Scientist: The target is the 50S ribosomal protein L7ae-like protein from Eubacteriales.

Target sequence: MTDELVSLIKSSDKVVGTKQVIKAIMDGTLRCVIVSDDADGYMVDKVEKAAKSANVKVYHTASMVELGKVCGIEVAALTAGIKK

Starting nanobody, numbered sequentially: EVQLVESGGGLVQAGGSLGLSCSASGLTFSSYSMGWYRQAPGKQREFVARIYPDGSTYYADTVKGRFTISRDNAKNTVYLQMNSLKPEDTAVYYCSSRRPGPPRYWGQGTLVTVSS

All outcomes here are predictions from modelled complexes, not measurements.

The first step is S31D+P100R+P102V. The binder's P100, in CDR3, grazes target D40, while S31 in CDR1 and P102 make no steady contact. What would you expect this to do to binding?

Colleague: Probably weaken it, so the starting design remains the current lead. No reliable pose emerges. Replacing two prolines may loosen CDR3, but the changes can't be separated.

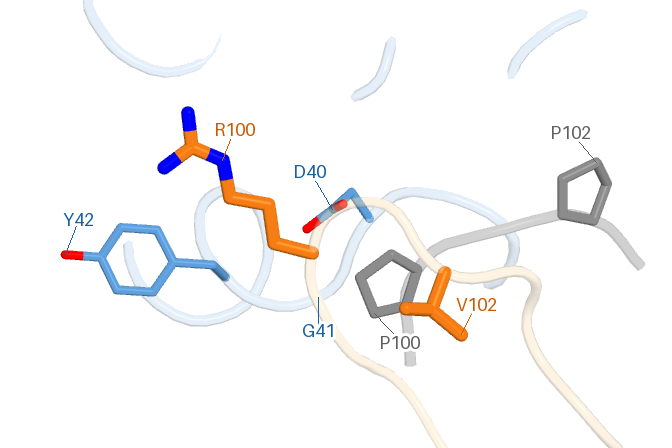
P100R and P102V overlaid on the earlier pose near target D40, G41 and Y42, with old side chains gray, new ones orange and target residues blue. Here and below, any dashes link polar atoms that lie close in one sampled model; the description keeps to bonds found in a majority of the models.

Scientist: Next is R50D+R98I+P100I. R50 in CDR2 forms salt bridges with target D37 and E48, and R98 in CDR3 with those two and D45. Is this likely to make the binder stickier?

Colleague: No, likely less sticky, with no dependable placement. Two positive charges leave an acidic patch and a negative one arrives, which plausibly turns attraction into repulsion.

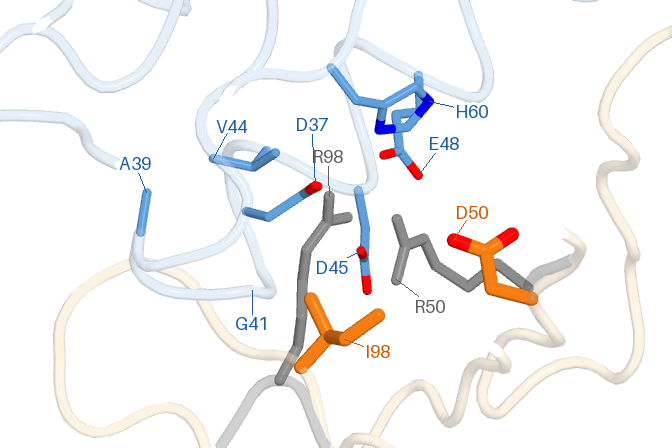
R98I and R50D overlaid on the earlier pose near target D37, D45 and E48.

Scientist: In CDR2, S56 brushes target K49 and T57 brushes target K52. Does S56L+T57R+R98K damage binding?

Colleague: It does; predicted binding suffers, and the pose is uncertain. Lysine keeps the charge at 98 but lacks arginine's broad, forked tip for engaging several acids, though the CDR2 changes could also be responsible.

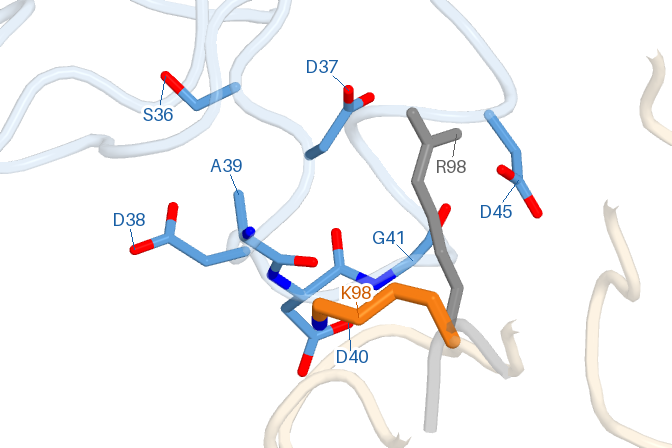
R98K overlaid on the earlier pose near target D37, D40, G41 and D45.

Scientist: R50F+S56R+R98K replaces both acid-facing arginines and the serine beside target K49. What's it likely to do?

Colleague: Likely diminish binding, again without a convincing pose. Phenylalanine cannot form salt bridges, and an arginine at 56 may be repelled by the target's lysines.

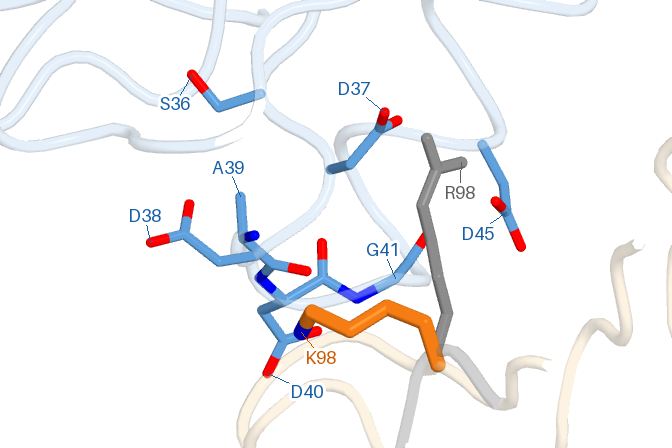
R98K overlaid on the earlier pose beside target D37, D38, G41 and D45.

Scientist: The binder's Y58, in CDR2, rests against target K52 and V58, and P100 still skims target D40. Does Y58F+P100R reduce affinity?

Colleague: No, it raises predicted affinity greatly, and this becomes the current lead. F58 keeps the same partners, so the hydroxyl seems dispensable, and R100 lies against target Y42. The binder's R99 and G101 gain backbone hydrogen bonds to target G41 and D40, and its framework Q44 meets target M1, although R98 loses its bridge to D37.

A better-seated CDR3 may explain the gain, but neither change is tested alone, and P100R was also part of the unfavorable first step.

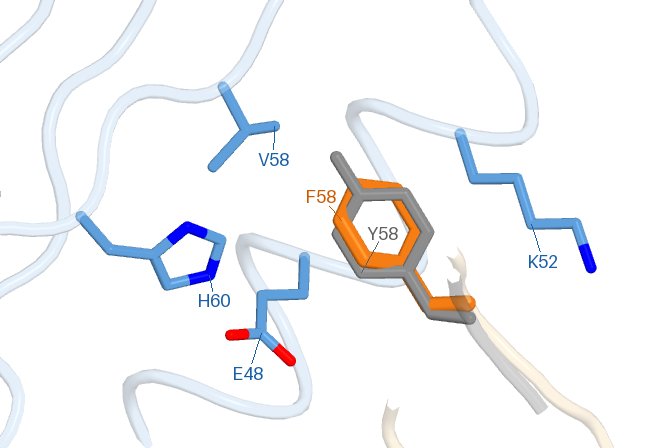
Y58F with target E48, K52, V58 and H60.

Scientist: Y52 in CDR2 lies against target D45 and K49 and hydrogen-bonds to E48, while R100 contacts target Y42. What would you expect from Y52E+R100Y?

Colleague: Probably much weaker binding than the current lead, with no trustworthy pose. Glutamate might suit K49, but it removes the ring and puts negative charge beside two target acids.

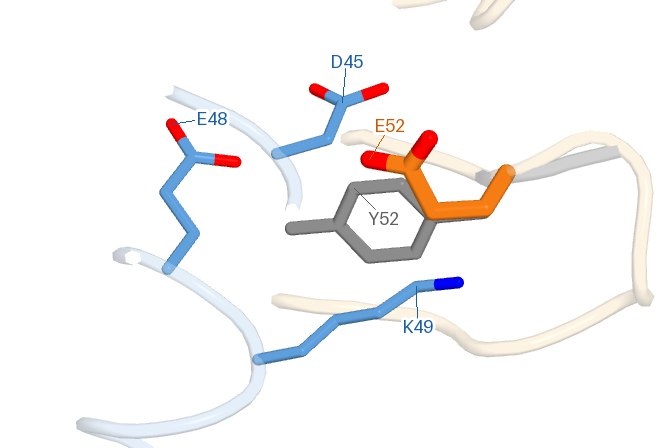
Y52E overlaid on the earlier pose near target D45, E48 and K49.

Scientist: Y52E+R100W alters the same two contacts, with a larger ring at 100. Is it likely to be stickier?

Colleague: No, likely far less sticky, and the placement is unreliable. Y52E is the shared suspect, though both steps also remove R100.

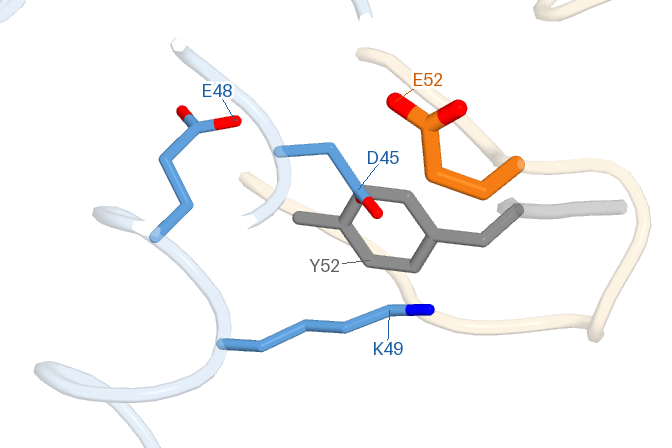
Y52E with target D45, E48 and K49.

Scientist: Now S56D+P102V+P103S. S56 lightly touches target K49, and neither CDR3 proline has a steady partner. Does this damage binding?

Colleague: It does; modelled binding suffers. D56 gains a salt bridge to target K52, and V102 and S103 make no lasting contact. However, R99 loses its backbone bond to target G41, and Q44 its packing against target M1. The prolines may help by holding the loop in shape.

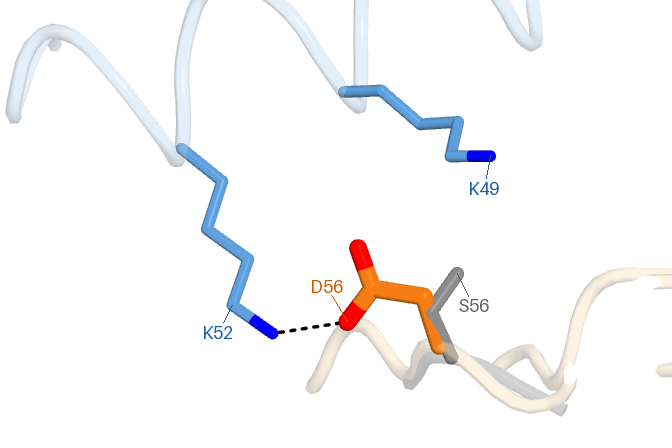
S56D with target K49 and K52.

Scientist: In the current lead, T57 makes a backbone hydrogen bond to target K52, and Y52 spans target D45, E48 and K49. What's Y52E+T57A likely to do?

Colleague: Likely diminish binding sharply, leaving no credible pose. R100 is intact this time, and alanine could in principle keep a backbone bond, so suspicion of Y52E grows.

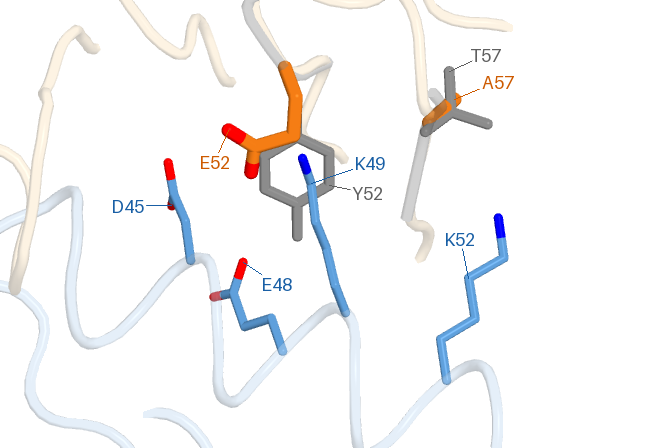
Y52E and T57A overlaid on the earlier pose near target D45, E48, K49 and K52.

Scientist: R98 bridges target D45 and E48 and lies against G41 and V44, with R100 on target Y42. Does R98A+R100P reduce affinity?

Colleague: Yes, predicted affinity falls steeply, and no pose is well supported. Proline at 100 was tolerated in the starting design, which points toward the loss of R98's reach and charge.

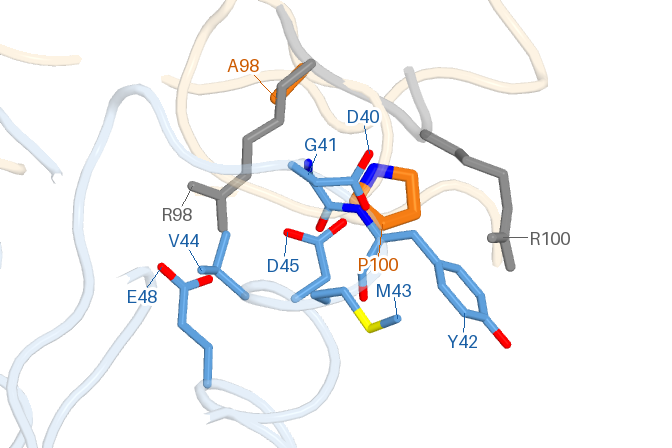
R98A and R100P overlaid on the earlier pose near target G41, Y42, D45 and E48.

Scientist: R104 in CDR3 rests on target D37 and hydrogen-bonds to its backbone. S31 has no steady partner, and S56 grazes target K49. What would you expect from S31D+S56D+R104Q?

Colleague: Probably stronger binding, and this becomes the current lead. D56 pairs with target K52, D31 makes no steady contact, and Q104 only skims target D37 and D38. Q44's packing against target M1 is lost.

The new salt bridge may help, now with both prolines retained, but it also formed in the unfavorable S56D+P102V+P103S step, so the contacts don't fully explain the gain.

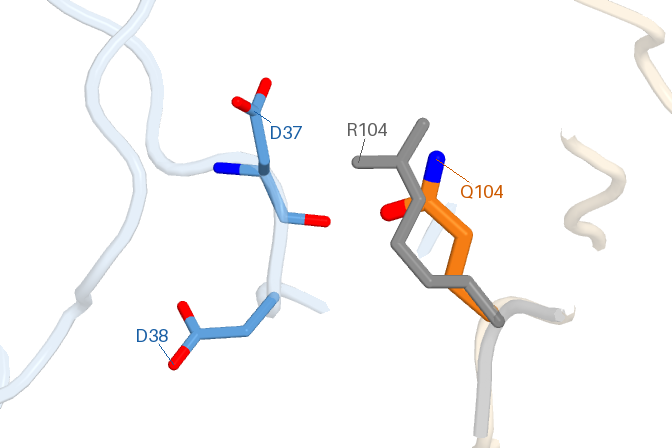
R104Q with target D37 and D38.

Scientist: D56E+R98K keeps both charges. D56 pairs with target K52, and R98 with target D45 and E48. Is it likely to be stickier?

Colleague: No, likely much less sticky, with no secure placement. Charge alone seems insufficient, and side-chain length and shape probably matter too. R98K has accompanied a predicted loss each time, though never by itself.

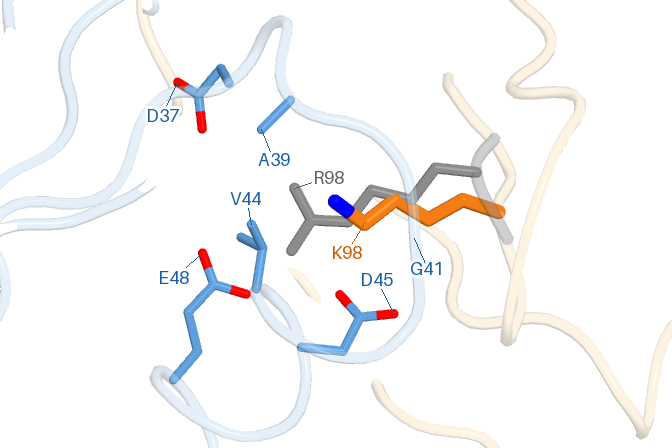
R98K with target D37, G41, D45 and E48.

Scientist: R50 now bridges target E48, R100 sits on target Y42, and G101 makes a backbone bond to target D40. Does R50F+R100S+G101A damage binding?

Colleague: It does; predicted binding suffers badly, and the pose becomes doubtful. Two contacting arginines go, and alanine may restrict a turn that glycine allows. Any of these could contribute.

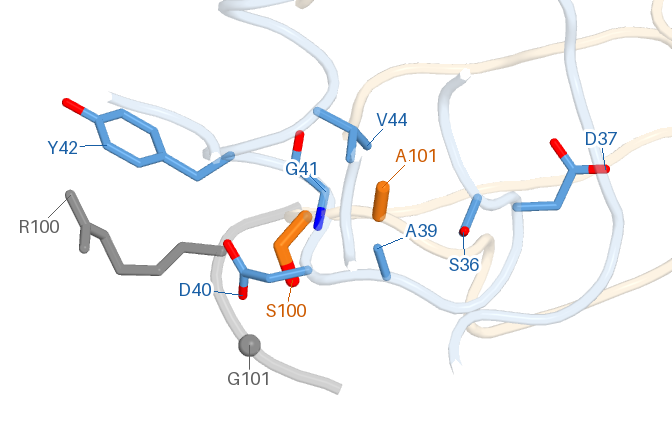
G101A and R100S overlaid on the earlier pose near target D40, G41 and Y42.

Scientist: The binder's F58 covers target K52, V58 and H60, while D56 pairs with target K52 and R100 meets target Y42. What's D56S+F58L+R100G likely to do?

Colleague: Likely diminish binding. S56 merely brushes target K49, and G100 hardly reaches target D40 and Y42. L58 contacts target E48 and K52 but gives up V58 and H60. The binder still docks, so these positions probably reinforce an interface anchored elsewhere.

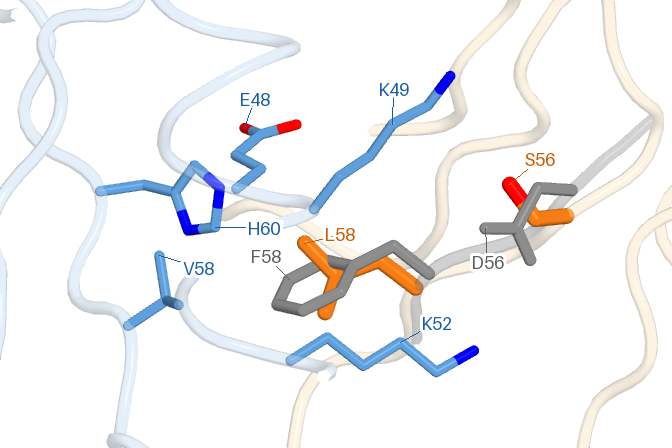
F58L and D56S with target E48, K49, K52, V58 and H60.

Scientist: R50Y+F58M+R100G changes the bridge to target E48, the ring over target V58 and the contact with target Y42. Does it reduce affinity?

Colleague: Yes, it greatly reduces predicted affinity, and no clear pose remains. The previous step still docked without F58 or R100, which suggests that losing R50's charge matters, although methionine could contribute.

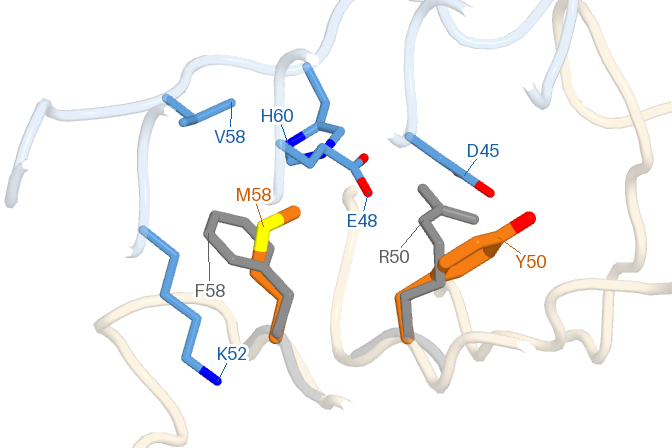
F58M and R50Y overlaid on the earlier pose near target E48, K52, V58 and H60.

Scientist: R98Q+R100S replaces the arginine bridging target D45 and E48 and the one on target Y42. What would you expect?

Colleague: Probably far weaker binding. Q98 still touches target G41 but forms neither salt bridge, and S100 only grazes target D40, G41 and Y42. F58 picks up target E48, while R99 loses its backbone bond to G41. A neutral side chain apparently can't replace arginine here, though R100S may share the blame.

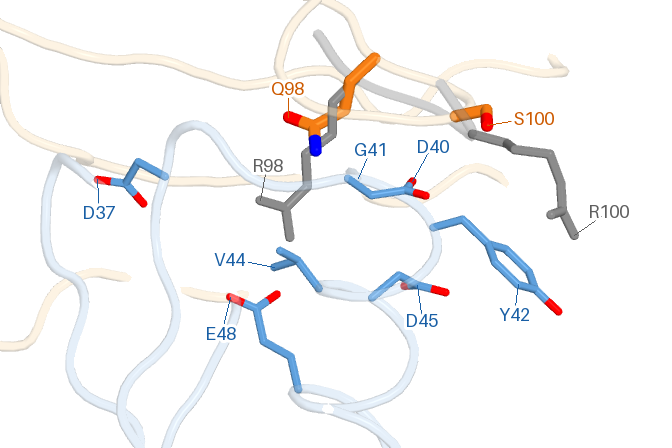
R98Q and R100S with target G41, Y42, D45 and E48.

Scientist: Which design comes out best overall, and what does this target want?

Colleague: The current lead, carrying S31D+S56D+Y58F+P100R+R104Q, is predicted to bind far better than the start, with a confidently modelled interface.

Final sequence: EVQLVESGGGLVQAGGSLGLSCSASGLTFSDYSMGWYRQAPGKQREFVARIYPDGDTFYADTVKGRFTISRDNAKNTVYLQMNSLKPEDTAVYYCSSRRRGPPQYWGQGTLVTVSS

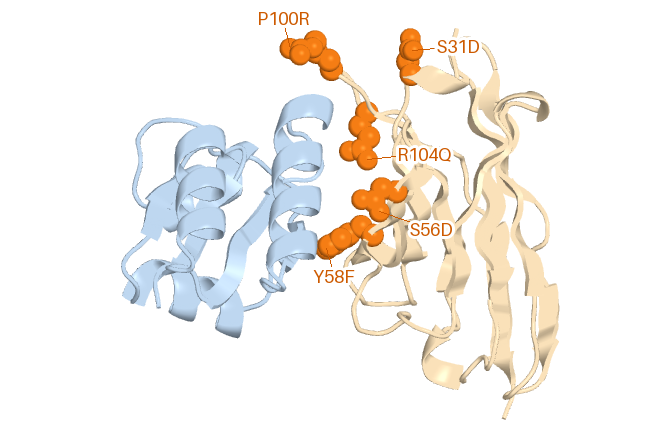
The whole final complex, with the target pale blue, the binder pale orange and side chains that differ from the start as orange spheres.

Colleague: The predictions favor arginines at binder positions 50 and 98, facing target E48 and, for R98, D45. They favor tyrosine at 52 across that same helix, phenylalanine at 58 over target K52, V58 and H60, and aspartates at binder 54, 56 and 61 opposite target K49, K52 and K57. In CDR3, R100 lies on target Y42 while its neighbors bond through the backbone to target D40 and G41. Binder S33, Y37 and F47 also contact the target, but were never varied.

The predictions argue against replacing R50 or R98, even with lysine at 98, against glutamate at 52, and against disturbing G101 or the prolines at 102 and 103. Every step combined changes, so each single-position preference remains an inference.